User: The target is bacterial elongation factor P.
Target sequence: MLSHTDLKRGVKFIFQGQPYEVLESSLVFKGRGRSVLQTKIKNLITGNVISRTFHQGEEFEEADIEKKELKFLYSHRDNFVFCEPENPAKRINLNSQKIGSQAQFLKPNLIVEGLVFEGKIINVELPIKVHLKVVESPPGIRAGRAEAGTKQVTLETGAKINVPLFVKEGDIIEVNTQTGEYVRRIETS
Starting minibinder sequence: DDKKVMKGFERIYMIQFEVENPDLQKFVEKYMPKAQRMNNQGADDEELIKAFKEYFKEIKKALQ

Expert: However plausible they seem, all structures and binding effects here are predictions, not measurements.

User: Say we engineer phenylalanine 9 to methionine into the binder. Gain, loss, or no real change?

Expert: A predicted gain. Like the ring it replaces, Met9 in the first helix rests against the target's Tyr74. New contacts form nearby: the binder's Met6, Met32 and Gln36 reach the target's His76, Tyr74 and Phe72, respectively. A flexible side chain may let these neighbours settle closer. This variant becomes the parent sequence.

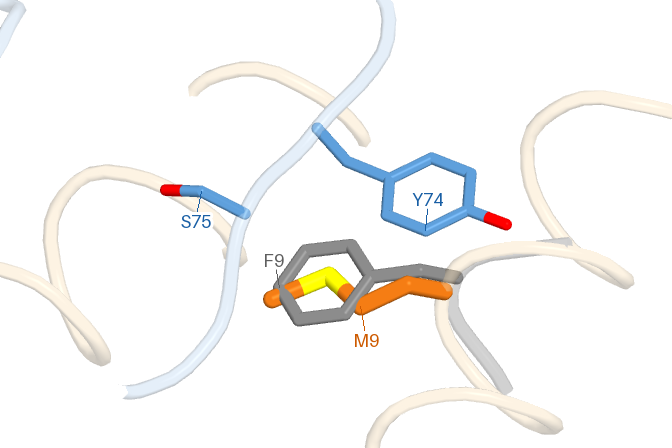
Phenylalanine 9 to methionine by the target's Tyr74 and Ser75, with the old side chain gray, the new one orange and target residues blue. These views use one predicted model apiece and draw its polar contacts as dashes; the description keeps to bonds found in a majority of the models.

User: Would you keep or drop a variant with aspartate 2 to alanine, methionine 6 to lysine, glutamine 16 to asparagine and asparagine 39 to histidine?

Expert: Drop it; predicted binding suffers badly. In the parent sequence, Asp2, Met6 and Asn39 all meet the target's His76, while Gln16 has no stable partner. The variant cannot be placed reliably, and no single swap can be blamed.

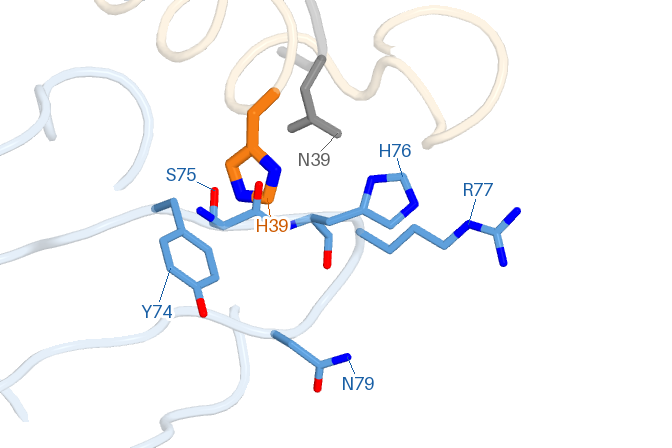
Asparagine 39 to histidine, overlaid on the parent's pose near the target's Ser75, His76 and Arg77.

User: Do aspartate 2 to glutamate, valine 5 to serine, arginine 37 to phenylalanine and glutamine 41 to asparagine improve binding, or are they a liability?

Expert: They're a large predicted liability. Binder positions 2, 5 and 41 disengage. Phe37 still touches the target's Val135 and Glu156 but cannot make arginine's hydrogen bond to the Glu156 backbone. The binder's Asp45 also loses its bonds to the target's His76 and Arg77, so the damage is widespread.

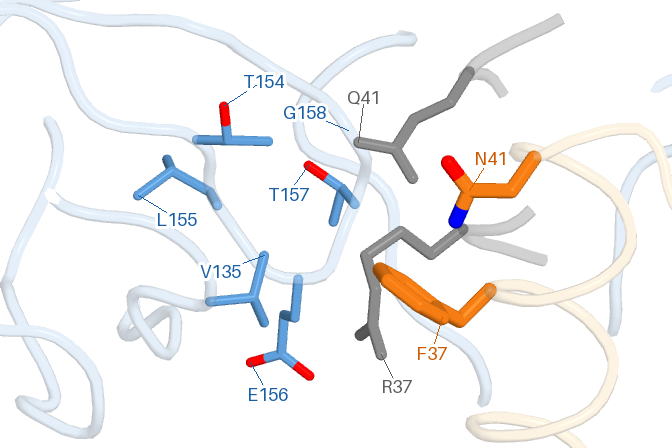
Arginine 37 to phenylalanine and glutamine 41 to asparagine, by the target's Val135 and Thr154 through Gly158.

User: What does leucine 48 to methionine do to binding?

Expert: It weakens predicted binding. Leu48, in the binder's third helix, only grazes the target's His76, and Met48 has no lasting target contact. So small a difference explains little; perhaps leucine supports the binder's own fold.

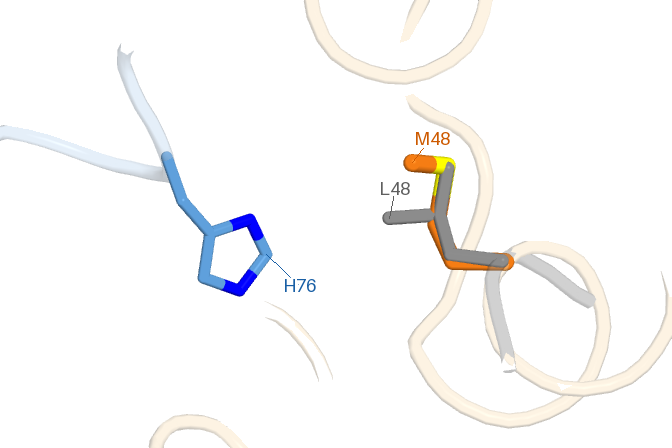
Leucine 48 to methionine near the target's His76.

User: Do tyrosine 13 to tryptophan, glutamine 36 to alanine, arginine 37 to methionine and glutamine 41 to asparagine make a weaker binder?

Expert: Yes, far weaker in the prediction, with no dependable binding arrangement. In the parent sequence, Tyr13 hydrogen-bonds to the target's Lys71, Gln36 to Ser75 and Arg37 to the Glu156 backbone, while Gln41 touches Gly158. Alanine and methionine side chains cannot supply such bonds, though each swap's share is unknown.

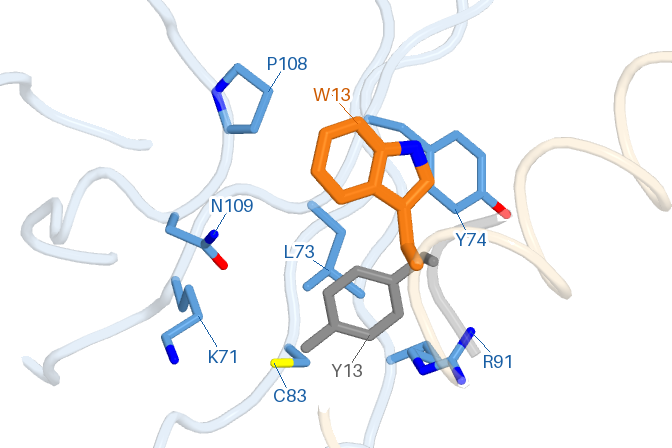
Tyrosine 13 to tryptophan near the target's Lys71, Leu73 and Tyr74.

User: How does arginine 37 to methionine alone alter recognition of the target?

Expert: Predicted recognition worsens. From the second helix, Met37 still lies against the target's Val135 and Glu156, but loses Thr157 and the hydrogen bond to the Glu156 backbone. Methionine mimics arginine's greasy stem without its polar tip, which suggests this loop needs a hydrogen-bond donor too.

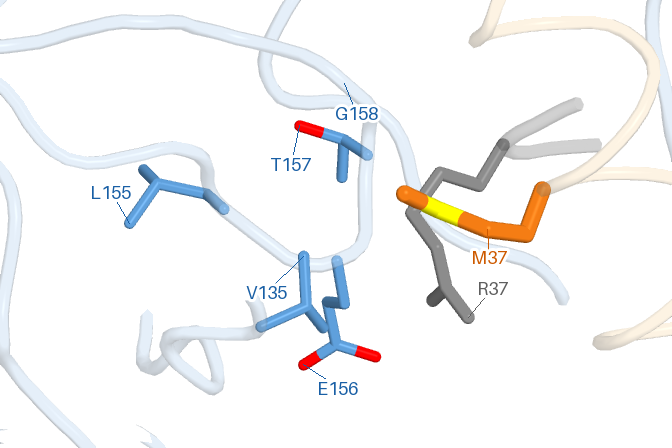
Arginine 37 to methionine by the target's Val135, Glu156 and Thr157.

User: Say we introduce glutamate 29 to tyrosine and asparagine 39 to histidine. Gain, loss, or no real change?

Expert: A large predicted loss. The binder's Glu29 has no consistent partner, whereas its Asn39 hydrogen-bonds to the target's His76 and the Ser75 backbone. The variant has no trustworthy pose to show which new ring is responsible, or whether both are.

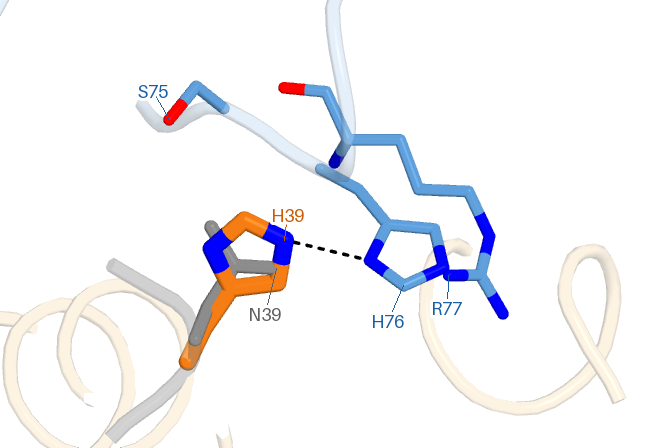
Asparagine 39 to histidine near the target's Ser75, His76 and Arg77.

User: Would you keep or drop aspartate 2 to methionine with tyrosine 13 to tryptophan?

Expert: Drop it; modelled binding suffers greatly. Met2 touches the target's His76 without aspartate's hydrogen bond. Trp13 keeps the target's Leu73 and reaches Tyr74 and Pro108, but gives up the bond to Lys71. The extra nonpolar contact apparently fails to make up for what the pair loses.

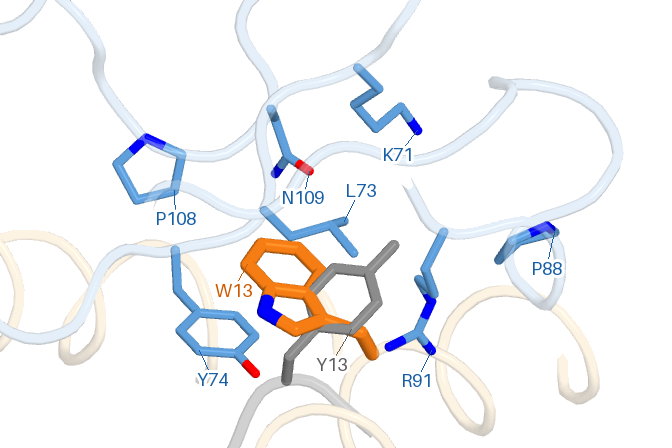
Tyrosine 13 to tryptophan among the target's Lys71, Leu73, Tyr74 and Pro108.

User: Does aspartate 2 to alanine by itself improve binding, or is it a liability?

Expert: It's a predicted liability. Asp2, at the start of the first helix, hydrogen-bonds to the target's His76 and leans on Arg77; Ala2 hardly reaches either. Losing a short acidic side chain beside that positive arginine plausibly explains the cost in this parent sequence.

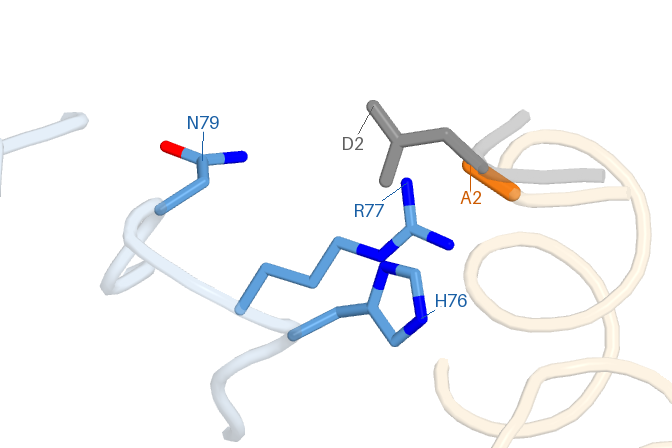
Aspartate 2 to alanine near the target's His76 and Arg77.

User: What does methionine 9 to valine do to binding?

Expert: It weakens computed binding. The binder shifts, and Val9 meets the target's His76 instead of Tyr74. The binder's Met6 and Met32 also leave Tyr74, although new contacts form elsewhere. Short, branched valine probably lacks the reach to hold this cluster together.

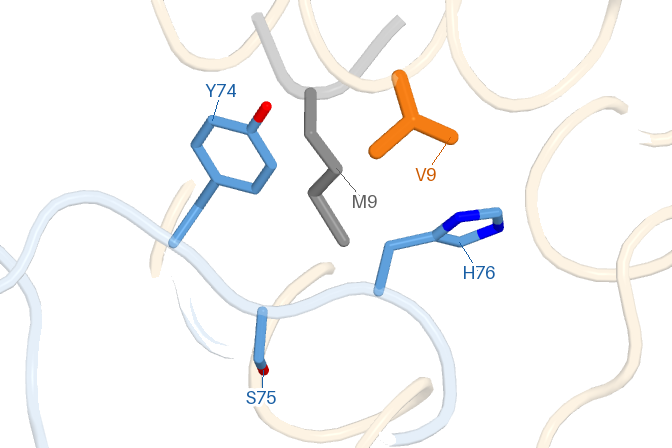
Methionine 9 to valine by the target's Tyr74, Ser75 and His76.

User: Do valine 5 to histidine, methionine 9 to tryptophan, glutamate 10 to valine and glutamine 36 to leucine make a weaker binder?

Expert: Yes, a much weaker one is expected, and its position is uncertain. In the parent sequence, Val5 touches the target's His76, and the other three surround its Tyr74. The swaps add bulk while removing the polar groups that bond to the target's Tyr74, Ser75 and Arg91. Either could hurt.

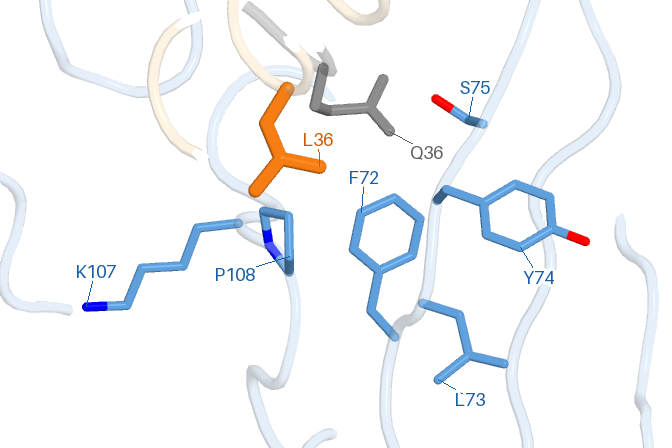
Glutamine 36 to leucine, overlaid on the parent's pose by the target's Tyr74, Ser75 and Pro108.

User: How do tyrosine 13 to phenylalanine and methionine 14 to threonine alter recognition?

Expert: Predicted recognition worsens sharply, leaving no convincing pose. Phe13 lacks the hydroxyl available for bonding to the target's Lys71. Met14 only brushes the target's Arg91, but threonine is less comfortable in a helix. The two effects cannot be separated.

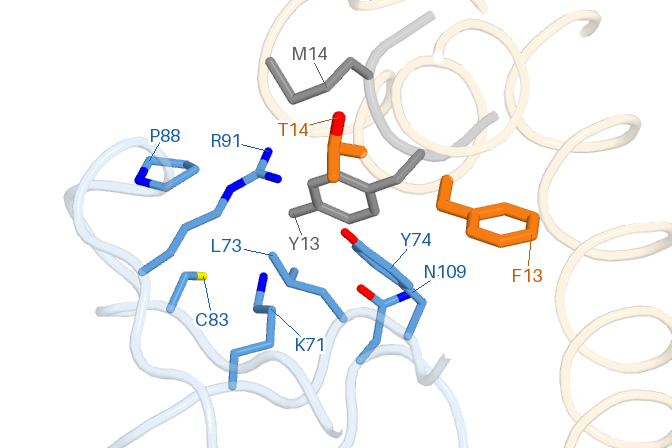
Tyrosine 13 to phenylalanine and methionine 14 to threonine, near the target's Lys71, Leu73 and Arg91.

User: Say we make glutamate 10 to valine and phenylalanine 17 to valine. Gain, loss, or no real change?

Expert: A predicted loss. Val10 still touches the target's Tyr74 but forfeits both the hydrogen bond to it and the salt bridge to Arg91. Val17 stays against the target's Pro88. The missing charge pair is a plausible cause, though several other contacts rearrange too.

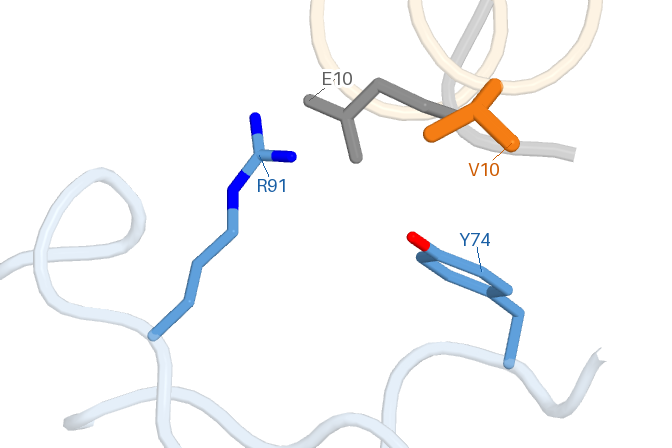
Glutamate 10 to valine by the target's Tyr74 and Arg91.

User: Would you keep or drop aspartate 2 to alanine with phenylalanine 17 to arginine?

Expert: Keep it; predicted binding improves greatly. Ala2 touches the target's Arg77 but loses the bond to His76. Arg17 takes over the ring's contact with the target's Pro88. Since Ala2 alone hurts, the comparison points to Arg17, at least alongside alanine. The contacts don't explain why, especially as Arg17 sits near the target's positive Arg91. Both swaps enter the parent sequence.

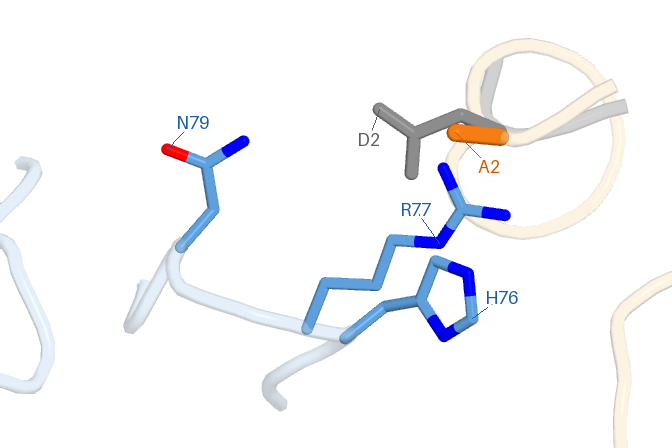
Aspartate 2 to alanine beside the target's His76 and Arg77.

User: Do alanine 2 to leucine, glutamine 36 to methionine, asparagine 40 to aspartate and glutamine 41 to arginine improve binding, or are they a liability?

Expert: They're a severe predicted liability, with no reliable docking. In the parent sequence, Gln36 bonds to both the side chain and backbone of the target's Ser75, and Asn40 to the Thr157 backbone. Both amides disappear, which may matter more than the changes at the lightly engaged binder positions 2 and 41.

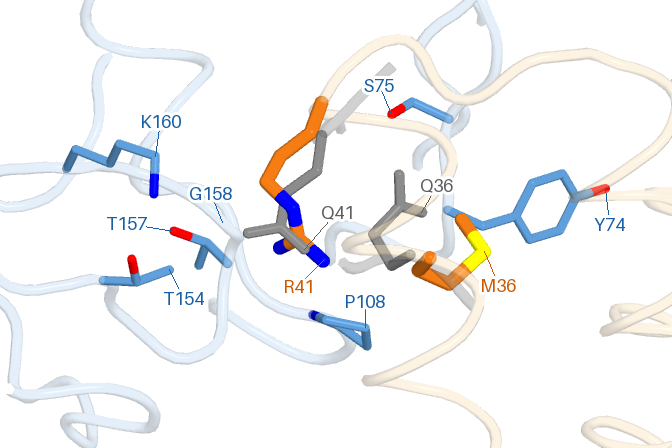
Glutamine 36 to methionine and glutamine 41 to arginine, overlaid on the parent's pose near the target's Ser75, Pro108 and Gly158.

User: What does methionine 6 to glutamate do to binding?

Expert: It greatly weakens predicted binding. Glu6 keeps methionine's contacts with the target's Tyr74 and His76 and adds a hydrogen bond to Asn79, while the binder's Met32 leaves Tyr74. That hardly accounts for so large a drop. Possibly the charge is poorly accommodated with these particular neighbours, including the binder's Glu10 one helical turn away.

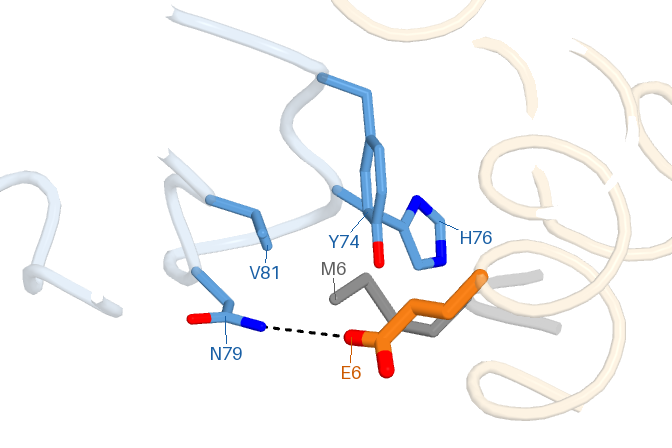
Methionine 6 to glutamate by the target's Tyr74, His76 and Asn79.

User: Does asparagine 40 to aspartate alone make a weaker binder?

Expert: Yes, predicted to be far weaker, with no credible pose. The binder's Asn40 hydrogen-bonds to the backbone of the target's Thr157. Aspartate has nearly the same shape but cannot donate a hydrogen bond, and it brings negative charge toward the loop carrying the target's Glu156. The amide therefore seems important.

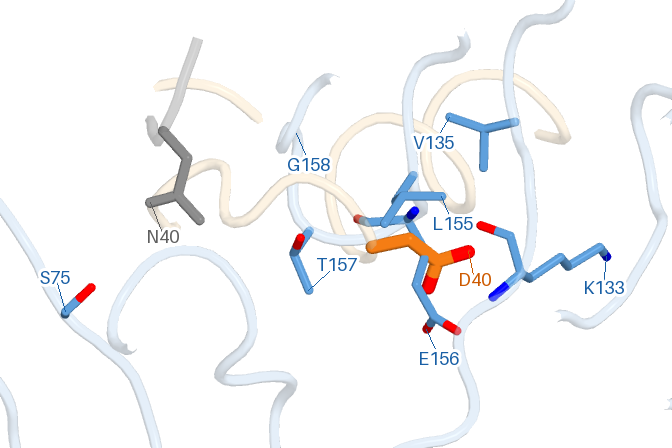
Asparagine 40 to aspartate, overlaid on the parent's pose near the target's Glu156, Thr157 and Gly158.

User: How do methionine 6 to glutamate, glutamate 10 to aspartate, proline 33 to valine and asparagine 39 to histidine alter recognition?

Expert: Predicted recognition improves. Glu6 now hydrogen-bonds to the target's His76, and the shorter Asp10 leaves Tyr74 but retains the Arg91 salt bridge. Val33 sits against the target's Pro108 and Glu156, which proline only skims. His39 trades asparagine's bond to His76 for one to the Arg77 backbone, touching both residues. The binder's Gln16 and Glu29 also gain bonds to the target's Asn109.

No swap earns the credit alone, but Glu6 and His39, both seen in poorer variants, appear to depend on their company. All four are carried forward.

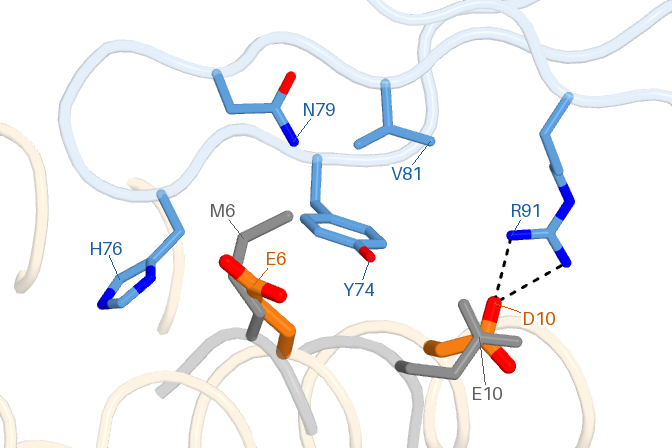
Methionine 6 to glutamate and glutamate 10 to aspartate, by the target's Tyr74, His76 and Arg91.

User: Which design is best overall?

Expert: That last variant, with a confidently modelled interface and far better predicted binding than the start. It carries Ala2, Glu6, Met9, Asp10, Arg17, Val33 and His39.
Final sequence: DAKKVEKGMDRIYMIQREVENPDLQKFVEKYMVKAQRMHNQGADDEELIKAFKEYFKEIKKALQ

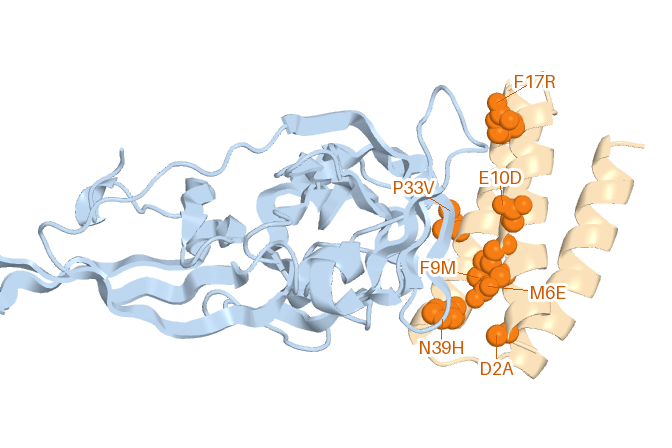
The final complex, with the target pale blue, the binder pale orange and side chains that differ from the start as orange spheres.

User: What does this target want from a binder?

Expert: The predictions favor a binder that covers the target's strand from Leu73 to His76 and bonds to the loop around Glu156. On the first helix, they favor flexible Met9 against the target's Tyr74, an acid at position 10 for Arg91, Tyr13 over Leu73 and Arg17 beside Pro88. On the second, they favor hydrogen-bond donors: Gln36 for the target's Ser75, and Arg37 and Asn40 for the Glu156 and Thr157 backbone. On the third, Asp45 pairs with the target's His76 and Arg77, and leucine is preferred to methionine at 48.

They argue against valine at binder position 9, a nonpolar residue at 37 and aspartate at 40. Replacing Tyr13 or Gln36 also looks risky, though that evidence comes only from combined swaps. Ala2, Glu6 and His39 are favored only in combination, so judge each together with its accompanying swaps.